# A nanobody against a Flavobacteriaceae ACB domain

Our target is an ACB (acyl-CoA-binding) domain-containing protein from Flavobacteriaceae, possibly just one domain of it. The site is a helical stretch and the loop leading into it, and the binder is a nanobody, numbered sequentially along its chain. Nothing here is measured: structures and binding outcomes alike are computed predictions.

Here is the target: MTDLDKRFNKAFEIASAMTDVLPPDIMLRFYAFYTIGKSETNIHIPSGESPVRNGFKLNALFQYNHLSTDEAKEKYIEIVEKYTNQKID

And the starting nanobody: QVQLVESGGGLVQAGGSLRLSCTASGYTISGSILAWYRQAPGKERELVAAINSGGRTLYADSVKGRFTISRDNTKNTVSLQMDSLKPEDTAVYYCNANNTDMRDGYYEEFWGQGTQVTVSS

Predicted starting complex, target first:
């Protein structure tokens, strides 16, 4: 497990514990960066049975699908640090 | 009233090909993201392929290189060419169209009724 992977996993733990309400466009960035960064060979996009509507999720993925998995991991860590005021080693 | 109608499903042997088509009525697809989803028995519905209004595509890893999504805005149609089919591709395939604008919260989403694809070994 790389240092980047450890930091990415820690960022997910921190984000999962968040209770703050964030604007929808920020939440979609969390979703897109995590989804792209988590997938080594597979992007899974569930149907419209989640709280966030599928159309918005799909739009966000198109906005960021040019990122490599490592780039998305880095951006996920950055956005979690920004919105939680934490530094992830 | 809006309808998305899928066609082209059926039974095919492994290694074979099918072409799914979905035609919209009461809705103009040109500005929309179009997608194909599939659902096998006992599983959640999953994305197979999507294409945005500018023609950029996304594919599930399990279908990359085998499936091709395309759109024809003049015929109001989205298609899925499925080649090198495997038994694990067996599912009901659903056409989806959506149009969103986060700036004002605009959201439209439509689903077709589904078409069965069965791939036998």

On the target, the loop includes T41 through E49, and the helical surface runs from P51 to around F62. The binder's I33 in CDR1 and A50, N52, R56 and L58 in CDR2 gather around target F62, while T100, M102 and Y107 in CDR3 cover target F56. Both chains have an L58, so I will say whose I mean. In mutations, the residue named is always the binder's.

## Along the helix, from F56 to F62

We begin with L58->G + Y107->K, and the model says the pair greatly weakens the interface. In the starting design, binder L58 rests against target L61, F62 and N65, while Y107 lies over target R53, G55 and F56 and hydrogen-bonds to the G55 backbone. Glycine removes one side chain, and lysine replaces the other with a flexible, charged one. The variant has no reliable docked position, so we cannot divide the blame, and the starting design remains the running best.

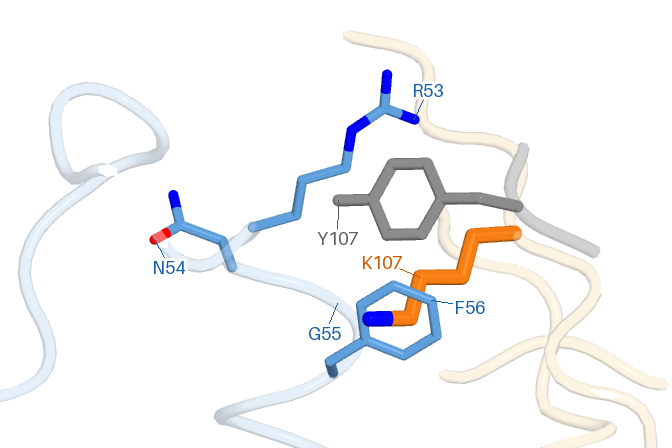
Y107->K laid onto the earlier pose near target R53, G55 and F56, with the old side chain gray, the new one orange and target residues blue. Only one of the repeated predictions is pictured each time, with dashes for its possible hydrogen bonds; the description keeps to bonds found in a majority of the models.

When it comes to L58->R + N98->Y, predicted binding gets far worse. Binder N98, in CDR3, only grazes target G55 and L58, and tyrosine is much bulkier. Arginine, meanwhile, brings a charge to where leucine meets target L61 and F62, which is plausibly costly. The model cannot place this variant with confidence, and we keep neither mutation.

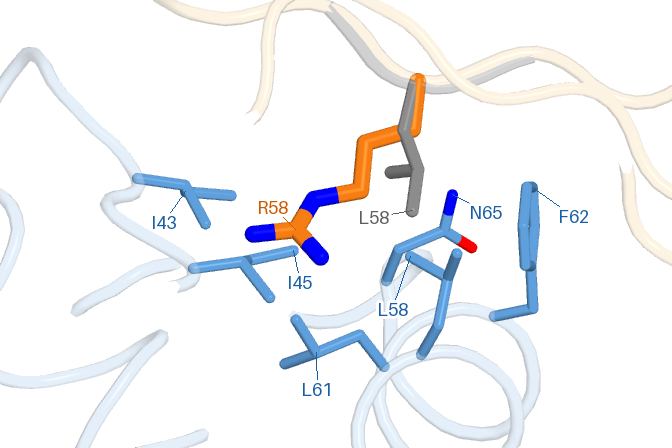
L58->R laid onto the earlier pose, with target I43, I45, L58, L61, F62 and N65.

For N52->F alone, the computed verdict is a badly impaired binder. Binder N52 sits against target F62, and you might expect two aromatic rings to pair well. Yet no dependable pose emerges. My inference is that there is room here for a compact side chain but not for a ring, and asparagine stays.

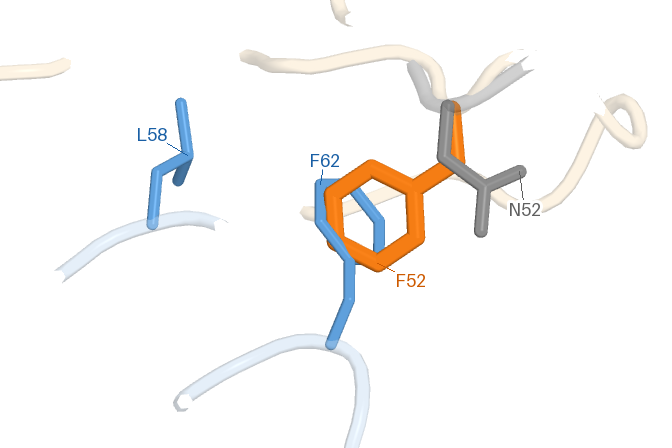
N52->F laid onto the earlier pose beside target L58 and F62.

After R56->S, the binder shows a predicted gain in affinity over the running best. The arginine, in CDR2, leans on target F62 and hydrogen-bonds to its backbone and to target N65. Serine keeps the contact with F62 and gives up the hydrogen bonds, so the contacts do not explain the gain. Perhaps holding a long, flexible side chain in place costs more than those bonds return. This becomes the running best.

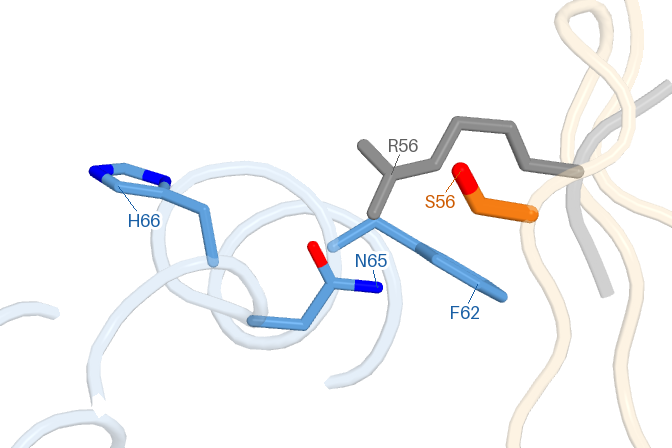
R56->S beside target F62, N65 and H66.

## CDR1, CDR2 and their neighbours across the site

If we make I33->L + Y59->W, the binder is expected to bind less strongly. Leucine at 33 meets the same target residues as isoleucine: L58, N59 and F62. In CDR2, binder Y59 has a backbone hydrogen bond to T41 in the target's loop, whereas tryptophan loses it and just brushes target I43 and I45. That loss could matter, but the pair does not separate it from the change at 33. We set both aside.

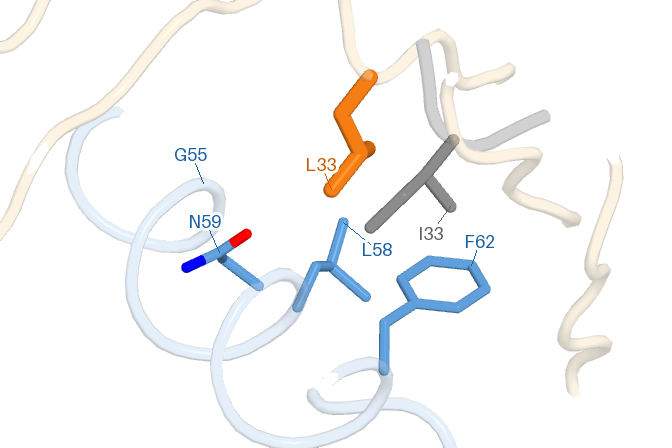
I33->L against target G55, L58, N59 and F62.

Per the model, N52->Y + Y107->W severely impairs recognition of the target. Both enlarge a side chain that is already in contact, binder N52 with target F62 and binder Y107 with target G55 and F56. No trustworthy pose results. This echoes phenylalanine at 52 and fits the idea of limited room, though the tryptophan may contribute too. Neither is kept.

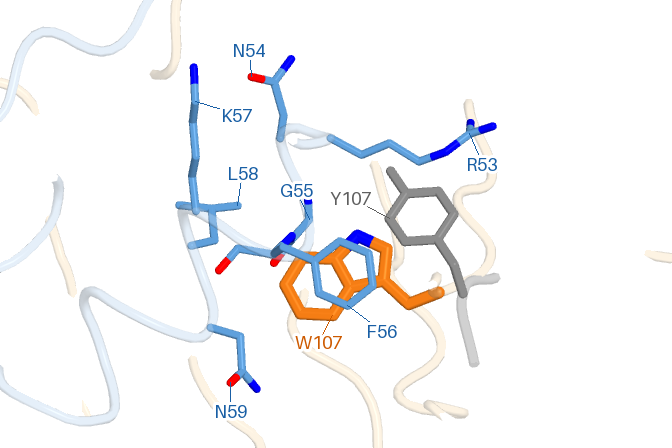
Y107->W laid onto the earlier pose, with target R53 through N59.

The model says Y59->I + Y107->W weakens the interface a great deal. This time we have a pose to inspect. Isoleucine at 59 retains the hydrogen bond to target T41, as a bond made by the backbone can. Tryptophan at 107 still reaches target F56 but no longer covers G55. Glycine leaves a flat spot on a helix, and the larger ring may fit it less well here, although neither mutation is isolated. The running best stands.

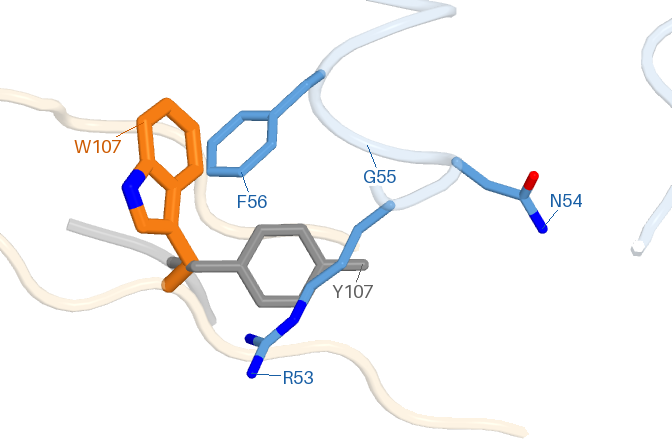
Y107->W beside target R53, N54, G55 and F56.

With I33->L by itself, predicted binding gets worse. Leucine again touches target L58, N59 and F62, and binder T100 even gains a hydrogen bond to target N59, so the contacts offer no clear cause. Isoleucine branches closer to the backbone than leucine does, and that shape may suit this pose better. We leave the mutation out.

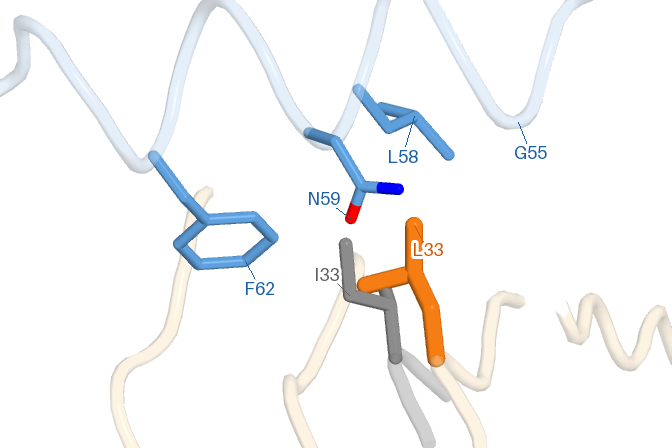
The single mutation I33->L, with target G55, L58, N59 and F62.

For L58->F + Y107->E, the prediction is a much poorer binder. Phenylalanine needs more space than the binder's leucine does against target L61 and F62. Glutamate puts a negative charge where tyrosine covers target G55 and F56, neither of which can balance it. Either could be disruptive, and without a convincing pose we cannot tell which. Both are dropped.

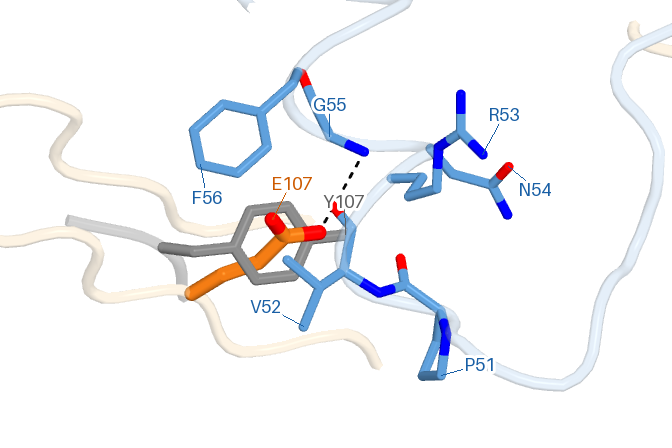
Y107->E near target P51 through F56.

After I33->N + A50->I, we see a large predicted loss in affinity. Binder I33 and A50 both touch target F62, and I33 also meets target L58 and N59. Asparagine makes a largely hydrophobic contact polar, while isoleucine adds bulk where a methyl group was enough. Both are plausible ways to spoil the fit around F62, but the pose is too uncertain to check, and we keep neither.

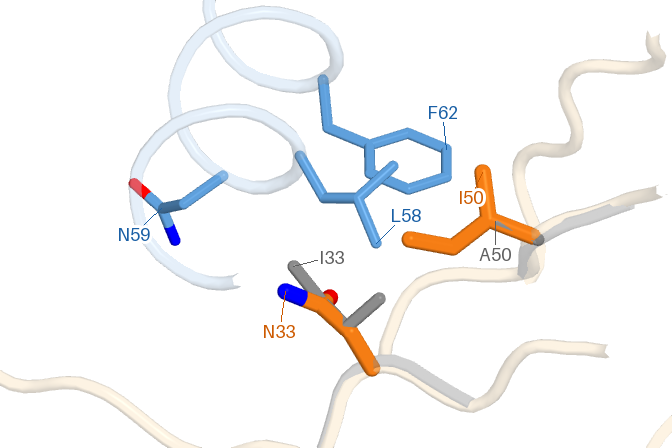
I33->N + A50->I laid onto the earlier pose around target L58, N59 and F62.

If the binder carries S56->N + Y107->R, it is predicted to bind far less strongly. Asparagine at 56 touches target F62 just as serine does. Arginine at 107 keeps target F56 but loses G55, and its neighbours let go too: binder T100 leaves target F56, and binder M102 leaves target L28 and F56. That pattern suggests a loosened CDR3, though the change at 56 cannot be cleared. The running best is unchanged.

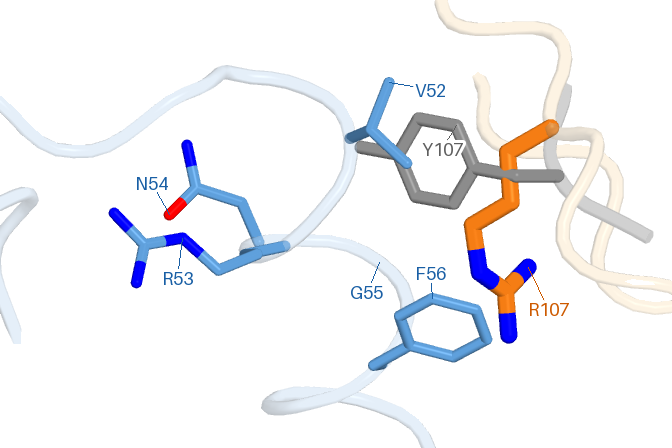
Y107->R beside target V52 through F56.

Per the model, I51->F impairs recognition. This CDR2 position makes only glancing contact with target F62, before and after, so the contacts do not account for the loss. In nanobodies this side chain usually points inward, and a ring might disturb the support for its neighbours A50 and N52. Isoleucine stays.

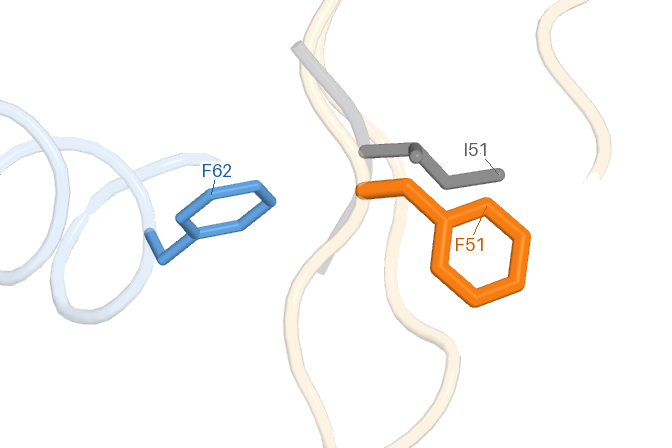
I51->F, with target F62.

The model says L58->D + Y107->F greatly weakens the interface. Phenylalanine removes only the hydroxyl from the ring that covers target G55 and F56. Aspartate is the more drastic change, setting a short, charged group against target L61 and F62. I suspect the aspartate, but the variant has no settled pose to confirm that, and neither mutation goes forward.

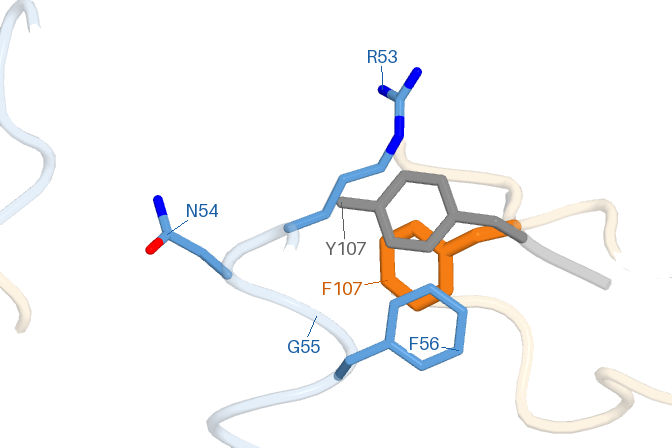
Y107->F laid onto the earlier pose near target R53, N54, G55 and F56.

## CDR3, the start of the helix and the target's loop

When it comes to N98->S, predicted binding stays about where it was. Asparagine skims target G55 and L58, and the smaller serine skims only G55. One polar side chain with little contact replaces another, which suggests that asparagine contributes little here. We keep the running best.

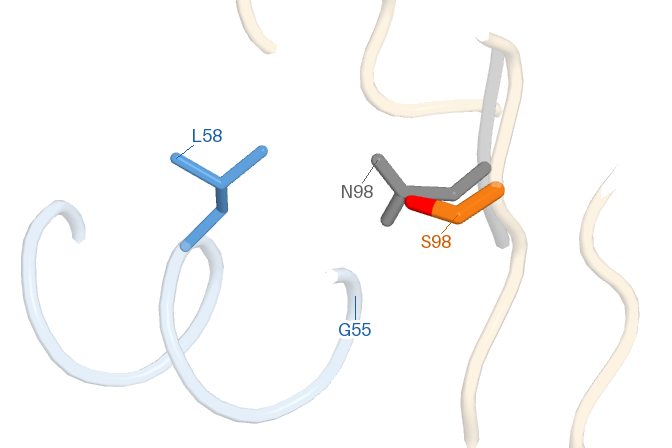
N98->S near target G55 and L58.

For D101->V + Y107->F, the computed verdict is an impaired binder. Binder D101 has a faint contact with target F56, and valine has no lasting contact at all. Phenylalanine at 107 lies against target R53 and F56 but no longer G55. We cannot apportion the loss, and both are discarded. Still, a pose survives with F107, which adds to the suspicion of aspartate at 58 in the previous pairing.

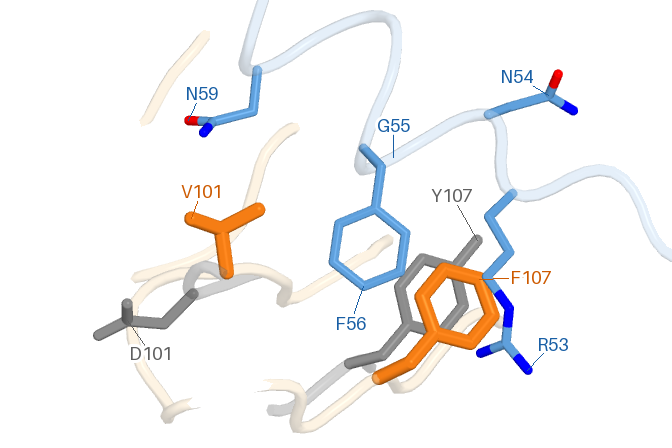
D101->V + Y107->F near target R53, N54, G55, F56 and N59.

After I33->L + N98->F, the binder shows a predicted gain in affinity. Where asparagine hardly reaches the target, phenylalanine settles onto target V52, G55 and F56, a nonpolar patch well suited to a flat ring. The pose shifts, and binder L33 now meets target G55, L58 and F62, leaving N59. In the binder's framework, Y37 trades its contact with target I45 for a hydrogen bond to target N54, and L47 picks up I45. Binder R45 loses both its packing and its backbone hydrogen bond with target I45.

Since I33->L alone is unfavorable, the phenylalanine appears to make the difference, though we do not know whether it needs the leucine. Recall that tyrosine at 98 fared badly alongside L58->R, so a ring here is no guarantee. Both mutations enter the running best.

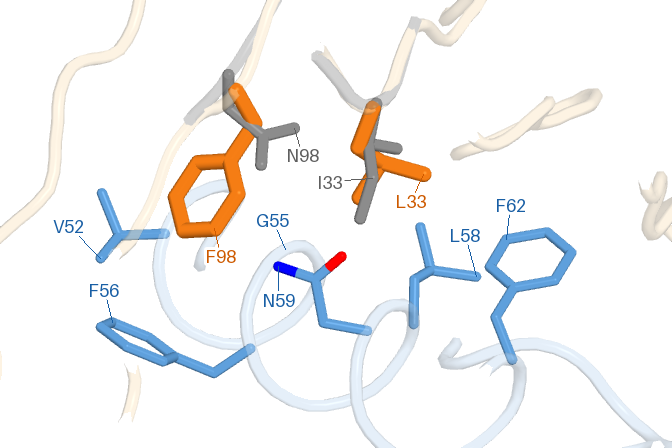
I33->L + N98->F, with the old binder laid onto the new pose and target V52, G55, F56, L58, N59 and F62.

If we now add Y59->W + E109->I, the binder is expected to bind much more strongly. In the shifted pose, binder Y59 only brushes target I43 and I45. Tryptophan lies against target N42 and hydrogen-bonds to it through both backbone and side chain. In CDR3, binder E109 scarcely meets target P51 and V52, whereas isoleucine sits against both, a sensible match of nonpolar surfaces.

Each mutation gains contacts, so neither gets sole credit. Notice that W59 made no such connection to N42 in its earlier pairing, which suggests that its value depends on the pose. This is the new running best.

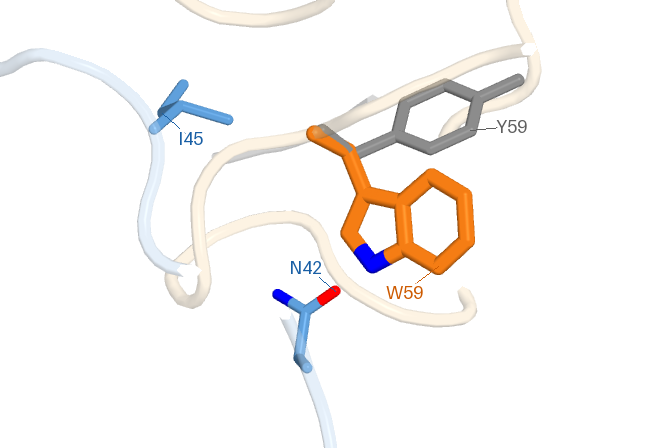
Y59->W beside target N42 and I45.

## The outer reaches of CDR1 and CDR3

Per the model, T28->D + D104->Y leaves recognition about the same. Neither binder position, 28 in CDR1 or 104 in CDR3, holds a contact with the target before or after. Moving a charge and adding a ring presumably matter little away from the interface, and we adopt neither.

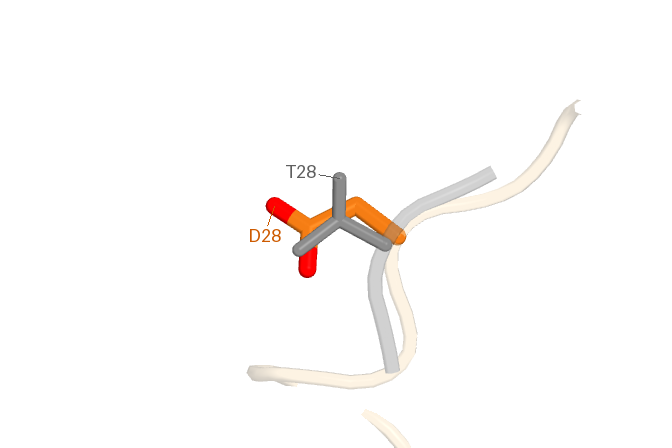
T28->D, with no target residue close enough to be drawn.

The model says M102->I + D104->Y leaves the interface about as strong as before. In the running best, binder M102 no longer has a steady partner. Isoleucine reaches target D25 and F56, while tyrosine at 104 again stays clear. The added contact brings no evident benefit, perhaps because it is peripheral and partly against a charged residue. Neither mutation is kept.

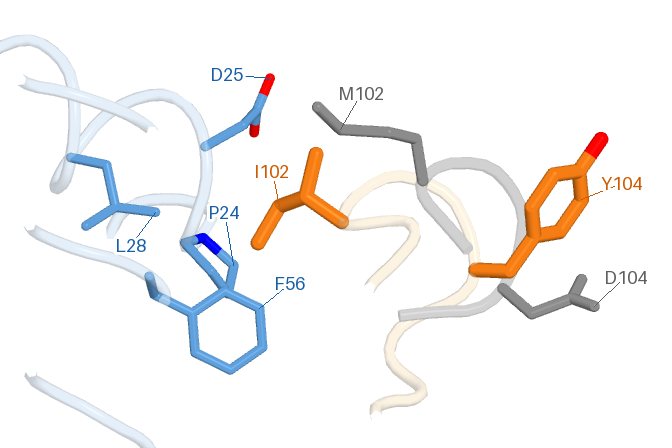
M102->I + D104->Y, with the old binder laid onto the new pose and target P24, D25, L28 and F56.

## What this target wants

The best design overall carries I33->L + R56->S + Y59->W + N98->F + E109->I. It is predicted to bind far better than the starting nanobody, with a confidently modelled interface.

Its sequence is: QVQLVESGGGLVQAGGSLRLSCTASGYTISGSLLAWYRQAPGKERELVAAINSGGSTLWADSVKGRFTISRDNTKNTVSLQMDSLKPEDTAVYYCNAFNTDMRDGYYEIFWGQGTQVTVSS

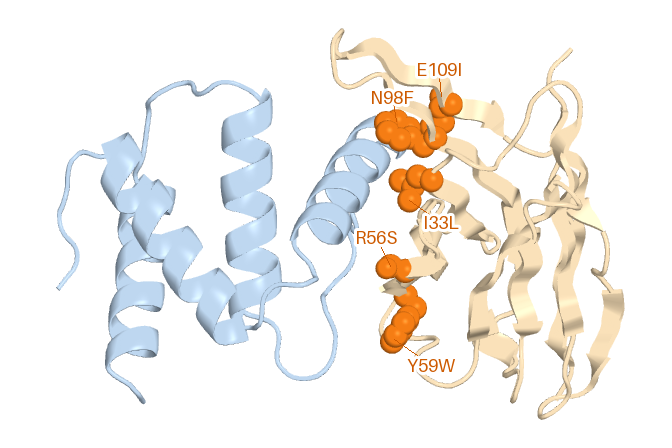
The final complex, with the target pale blue, the binder pale orange and the side chains that differ from the start as orange spheres.

The predictions favor nonpolar cover along the target's helix. Near its start, binder F98 lies over target V52, G55 and F56, Y107 over V52 and F56, and I109 over P51 and V52. The binder's framework helps, with Y37 and W111 against target P51 and Y37 hydrogen-bonded to target N54.

Around target L58 and F62, they favor a close fit from modest side chains: leucine at binder 33 when paired with F98, alanine at 50, asparagine at 52, serine at 56 and leucine at 58. The target's loop takes a mixed treatment, with binder W59 and D61 hydrogen-bonding to target N42, and binder L47 and A60 resting on target I45. Binder E44 sits near the like charge of target E49, a possible liability that remains untested.

The predictions argue against aromatic rings at binder 51 and 52. Every design that replaces binder L58 or Y107 also fares worse, so both are worth keeping, although those replacements always come with a second mutation. Changes at binder 28, 102 and 104 offer little in the combinations tried. What the predictions favor is hydrophobic contact from target P51 to F56, polar contact with target N42, and no crowding around target F62.